A tryptophan on a helix marks this site on an insect homeodomain-only protein-like target, from Palaeoptera. Beside it lie a second helix and a stretch of extended strand. The structures and outcomes that follow were computed, and remain plausible predictions unverified by experiment.

Here is the target: MSSSSGSIQSMSPPNMSPQRNVIQITAEQWDALEAQFAKVKNPHPTDLVLLAAEIGLDESDVQAWYTQRIAAWRRSQGLTPYSGRVD

We began with this nanobody, numbered sequentially along its chain: QVQLQESGGGLVAAGGSLRLSCAASGNVSSDYAYGWYRQAPGKERELVASISSGGSTNYADSVKGRFTISRDNAKNTVYLAMASLKPEDTAVYYCAASLSFDDARTRRLFRAFRYWGQGTQVTVSS

The binder's CDR3 paired backbone to backbone with the target's strand from Asn21 to Ile25. Its Phe101 and Phe110 lay against the target's Trp30 and Trp65, and its Asp102, Arg108 and Arg114 formed salt bridges. Each candidate carried binder substitutions in the best design so far, which I'll call the parent.

With T106S and L109F, predicted affinity stayed about level. Ser106 added a hydrogen bond to the target's Gln68, while Phe109 preserved the strand pairing but leaned on the target's Arg20 instead of Val22. The parent stayed.

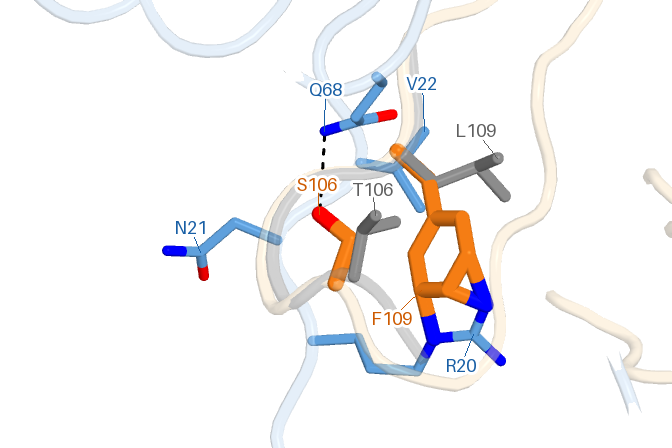
T106S and L109F near target Arg20, Val22 and Gln68, with old side chains gray, new ones orange and target residues blue. The close-ups each come from a single predicted structure, whose polar contacts are dashed; the description keeps to bonds found in a majority of the models.

Introduced together, D102E and L109F produced a large predicted loss in binding. No reliable pose emerged. Since Phe109 had just been tolerated, suspicion fell on the longer glutamate, which may have suited the salt bridge to the target's Arg75 poorly.

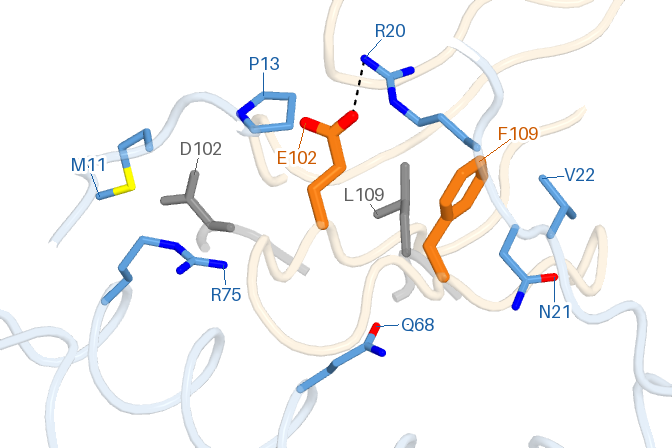
D102E and L109F with target Arg20, Val22 and Arg75.

Modeling suggested that, upon R105T and R114H, the binder lost affinity. Its placement became uncertain. Arg105 had only grazed the target, but Arg114 had paired with the target's Asp31, a role that shorter, mostly neutral histidine would probably struggle to fill.

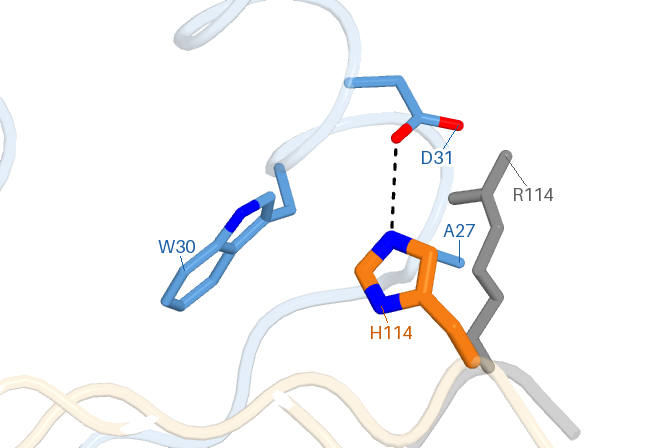
R114H with target Ala27, Trp30 and Asp31.

With L109N and F113Y, engagement likely faded sharply. Leu109 and Phe113 had rested on the target's Val22 and Gln24. Both replacements added polarity, but without a trustworthy pose I couldn't separate their effects.

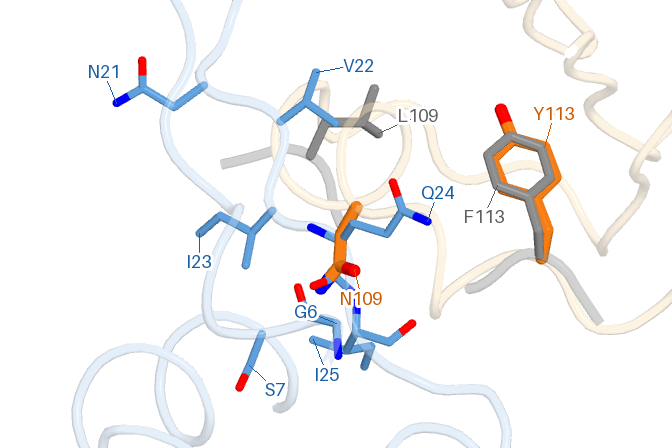
L109N and F113Y, laid onto the parent's pose, with target Val22 and Gln24.

For R111L and A112S, the model expected binding to rise greatly. Leu111 kept arginine's strand pairing and offered the target's Val22 a purely hydrophobic neighbor. Ser112 still fitted against the target's Ile25 and Trp30, and added hydrogen bonds to the backbone of Ile25, Thr26 and Ala27. The pose shifted, bringing binder Asn58 onto Val22. Either substitution could have helped, and this became the parent.

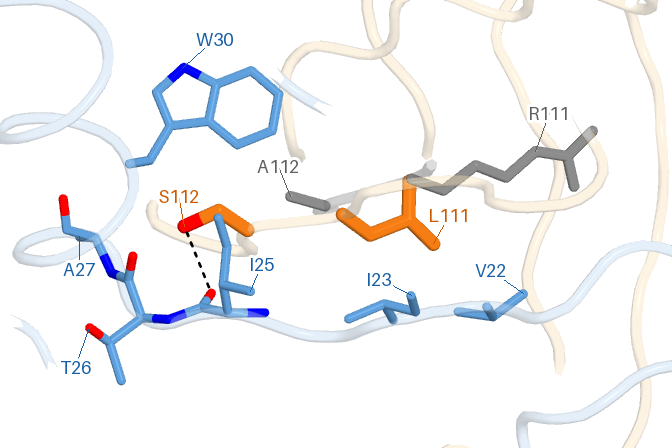
R111L and A112S with target Val22, Ile25, Thr26, Ala27 and Trp30.

The predicted effect of R107K and R114W was much weaker engagement. No dependable pose was found. Arg107 had bonded to the target's Asn21 through backbone, which lysine could also supply, whereas tryptophan could not replace Arg114's charge opposite Asp31.

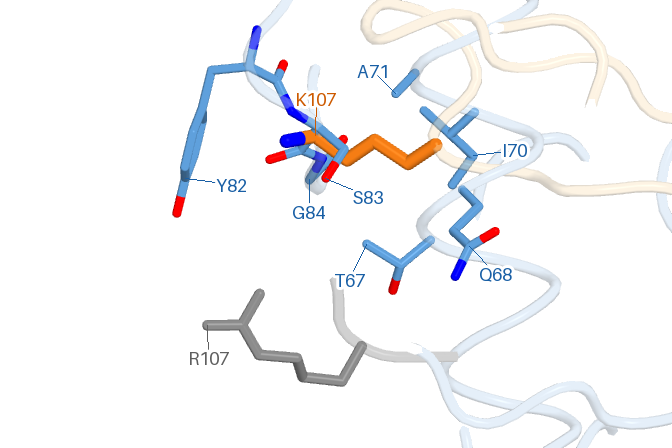
R107K, laid onto the parent's pose, with target Thr67, Gln68 and Tyr82.

After R107G and S112V, the binder showed a steep drop in computed affinity. Gly107 kept the backbone bond to the target's Asn21. Val112 touched the target's Ala27 and Trp30 but lacked serine's hydrogen bonds, and binder Phe110 left Trp30. The missing hydroxyl was a plausible cause, though glycine may also have loosened the loop.

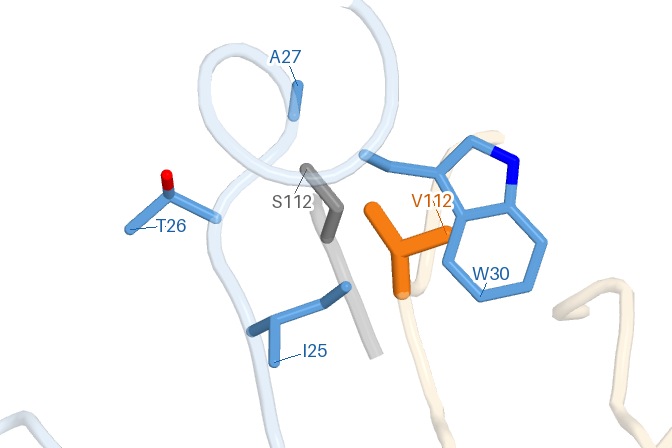
S112V with target Ile25, Thr26, Ala27 and Trp30.

A104S with L109S produced a heavy loss in modeled binding. Position 104 remained peripheral. Ser109 preserved the strand pairing but traded the target's Val22 for Arg20, and in the shifted pose binder Phe101 left the target's Trp65. Phe109 had given up Val22 without evident cost, so serine's smallness or polarity may have mattered more.

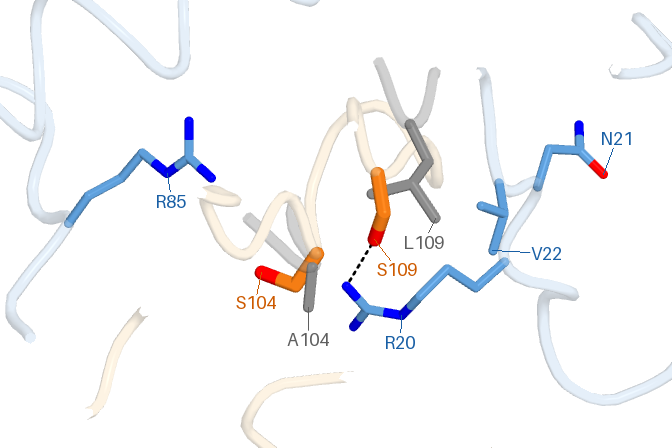
A104S and L109S with target Arg20, Val22 and Arg85.

Upon F101I and R114L, modeling suggested, the binder lost much of its affinity. Ile101 still met the target's Trp65, Gln68 and Arg69 but no longer reached Trp30. Leu114 gave up the salt bridge to Asp31, and the pose moved. Either loss could have hurt.

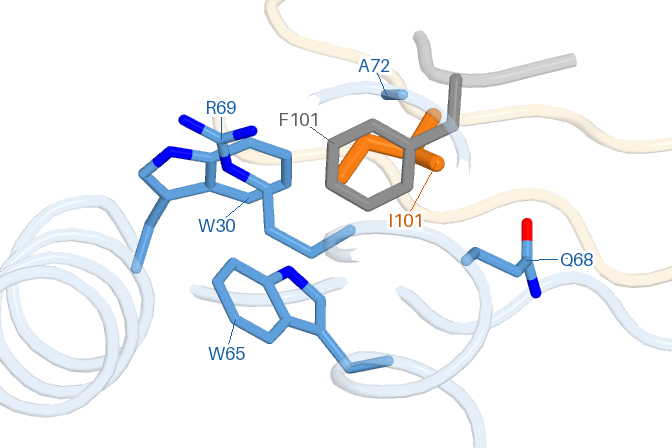
F101I with target Trp30, Trp65, Gln68 and Arg69.

The R105K and L109F variant's engagement likely weakened. Lys105 found no lasting partner where arginine had brushed the target's Ser83, and Phe109 again exchanged Val22 for Arg20. The pose shifted, but these contacts hardly explained the decline.

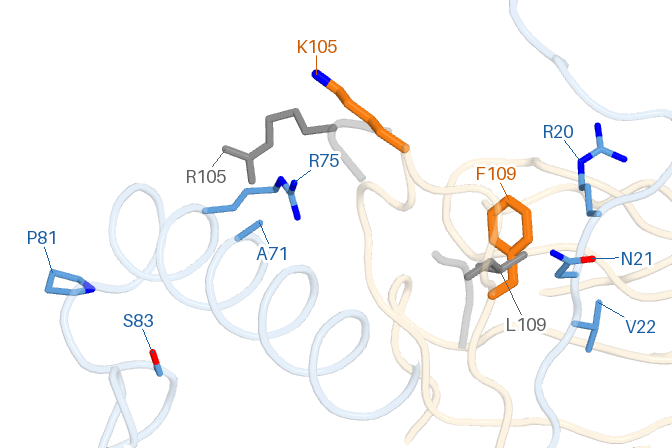
R105K and L109F with target Arg20, Val22 and Ser83.

For F101D, R105H and L111V, the model expected binding to fall steeply. It settled on no convincing pose. Aspartate put a charge where Phe101 had covered the target's two tryptophans, presumably a costly exchange, though the other substitutions may have contributed.

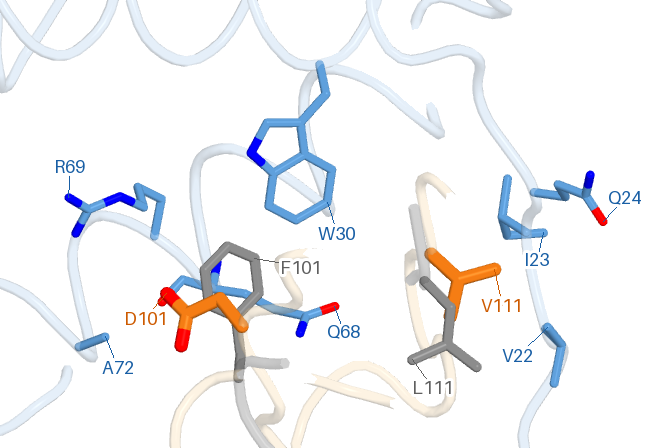
F101D and L111V with target Val22, Trp30 and Arg69.

L109Y and L111S had a strongly negative predicted effect on engagement. The complex could not be placed reliably. Both leucines had flanked the target's Val22, and hydroxyl-bearing replacements may have suited that greasy spot poorly.

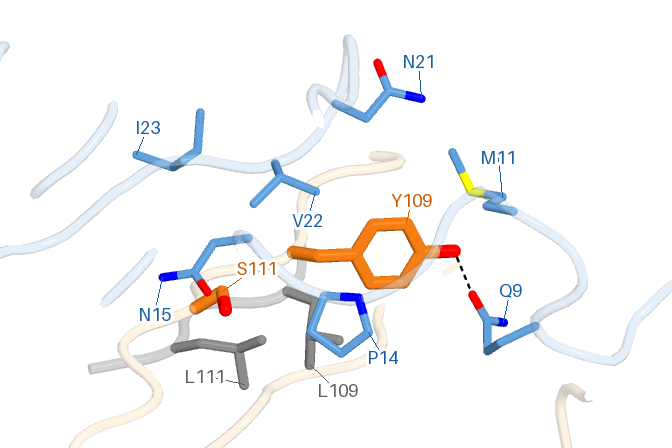
L109Y and L111S with target Asn21, Val22 and Ile23.

After F101L and S112P, computed affinity was far below the parent's. The pose was again unresolved. Leucine removed the ring beside the target's Trp30, while proline removed the hydroxyl that had bonded to its backbone and probably constrained the loop.

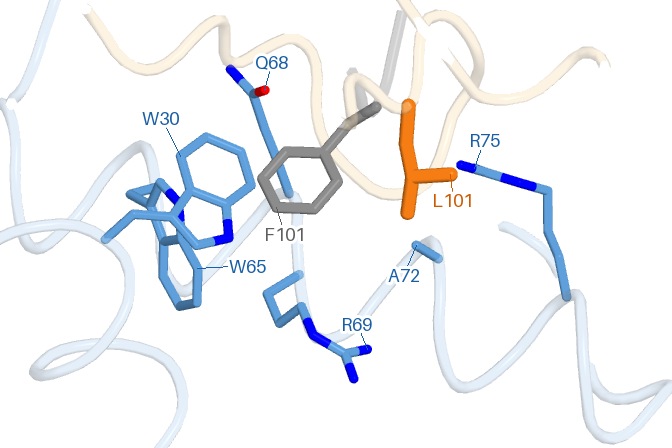
F101L, laid onto the parent's pose, with target Trp30, Trp65 and Arg69.

Introduced into the parent, S56T, D103H and L109I produced a predicted gain in binding. Thr56, in CDR2, settled against the target's Arg20, and His103 bonded to that arginine through its backbone; both predecessors had only skimmed it. Ile109 retained Val22 and the strand pairing. Closer contact with Arg20 perhaps outweighed binder Phe101 leaving Trp65 and Phe110 leaving Trp30. All three substitutions were carried forward.

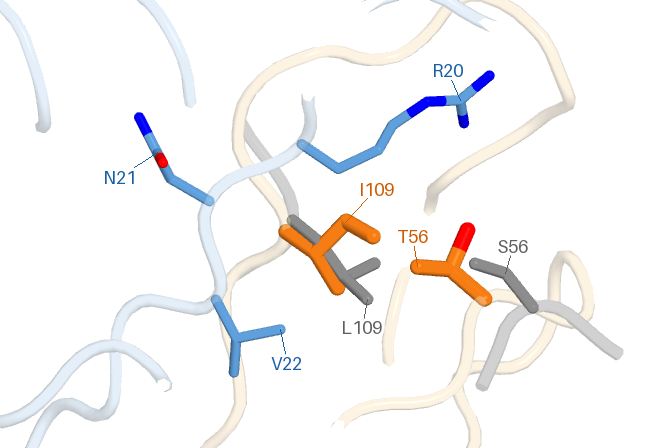
S56T and L109I with target Arg20, Asn21 and Val22.

Modeling suggested that, with L99V and F113A, the binder gained affinity. Val99 still touched the target's Trp30, and Ala113 replaced a ring that by then scarcely met Gln24. Binder Phe101 regained Trp65, Phe110 regained Trp30, and Leu47 replaced Asn58 against Val22. Smaller side chains may have let the loop seat better. This became the parent.

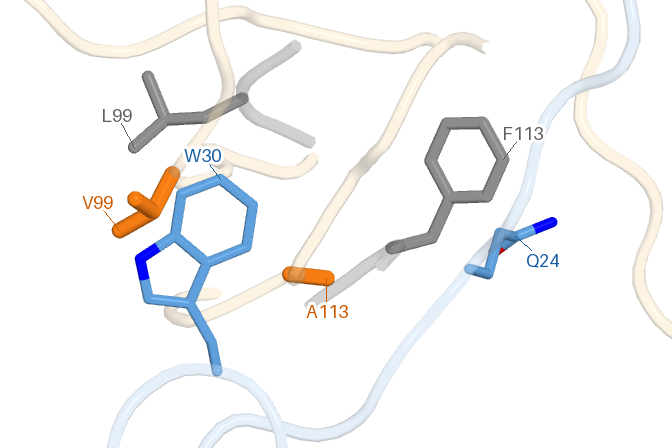
L99V and F113A with target Gln24 and Trp30.

With T56S, L111G and S112A, engagement likely fell away markedly. Ser56 lost a faint contact with the target's Arg20. Gly111 kept the strand pairing but left Val22, and Ala112 forfeited serine's hydrogen bonds. Backbone pairing alone apparently wasn't enough.

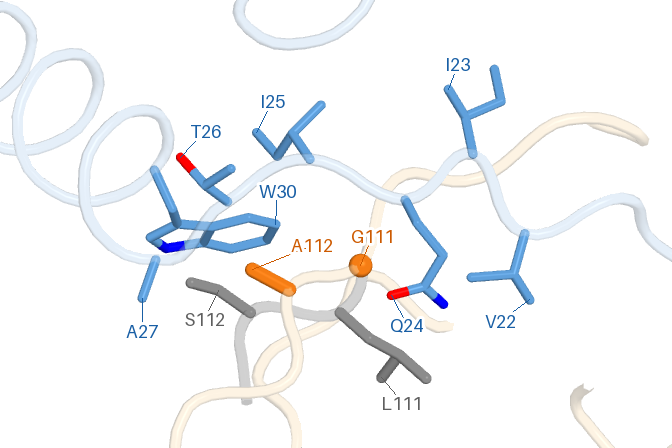
L111G and S112A with target Val22, Ile25, Thr26 and Ala27.

For L111K and A113Y, the model expected a large fall in binding. No credible pose remained to inspect. Lysine returned a charge beside the target's Val22 and tyrosine restored bulk at 113, though the starting design had accommodated similar residues at both.

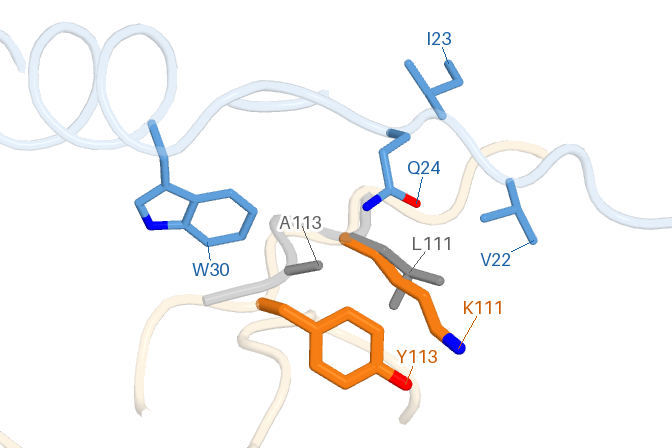
L111K and A113Y with target Val22, Gln24 and Trp30.

The predicted effect of D102Y, I109G and S112K was greatly reduced engagement. The binder's position was uncertain. Asp102 had by then only grazed the target's Arg75, so likelier causes were glycine abandoning Arg20 and Val22, or lysine crowding serine's niche beside Trp30.

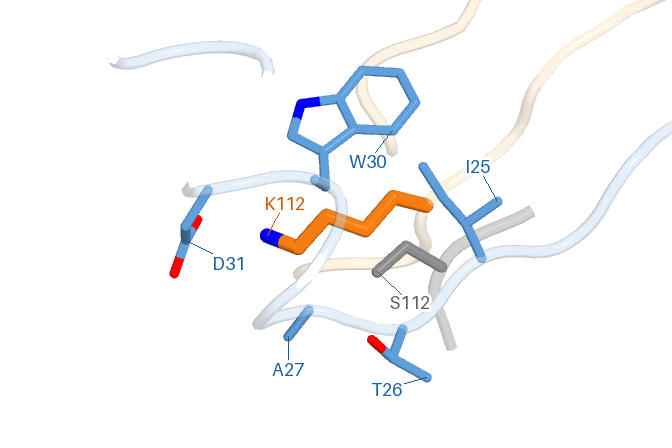
S112K with target Ile25, Ala27 and Trp30.

The best design therefore combined S56T, L99V, D103H, L109I, R111L, A112S and F113A. It had a confidently modeled interface and far stronger predicted binding than the start.

Here is its sequence: QVQLQESGGGLVAAGGSLRLSCAASGNVSSDYAYGWYRQAPGKERELVASISSGGTTNYADSVKGRFTISRDNAKNTVYLAMASLKPEDTAVYYCAASVSFDHARTRRIFLSARYWGQGTQVTVSS

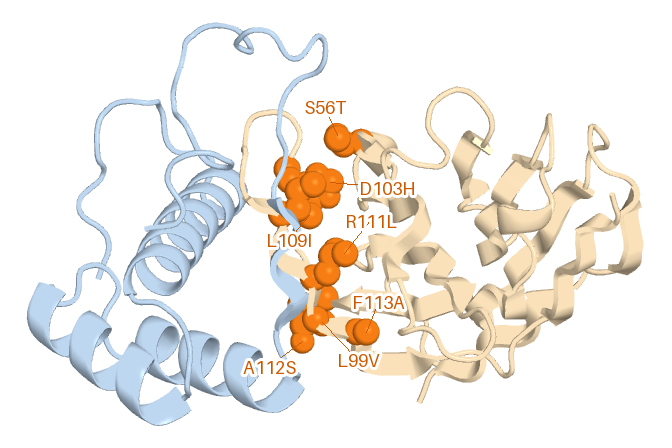
The final complex, target pale blue and binder pale orange, with side chains that differ from the start as orange spheres.

So what does this target want? Because substitutions came in groups, individual preferences remain inferences. The predictions favor a CDR3 that pairs with the target's strand through positions 107, 109 and 111, with isoleucine or leucine at 109 and leucine at 111 flanking Val22. They favor serine at 112, small enough to sit by Trp30 while bonding to the backbone nearby, and compact residues at 99 and 113.

They also favor keeping binder Phe101 and Phe110 against the target's Trp30 and Trp65, and Arg108 and Arg114 opposite Asp61 and Asp31, although 108 and 110 were never varied. They argue against losing the ring at 101 or the charge at 114, putting polar or tiny residues beside Val22, and giving up the serine at 112.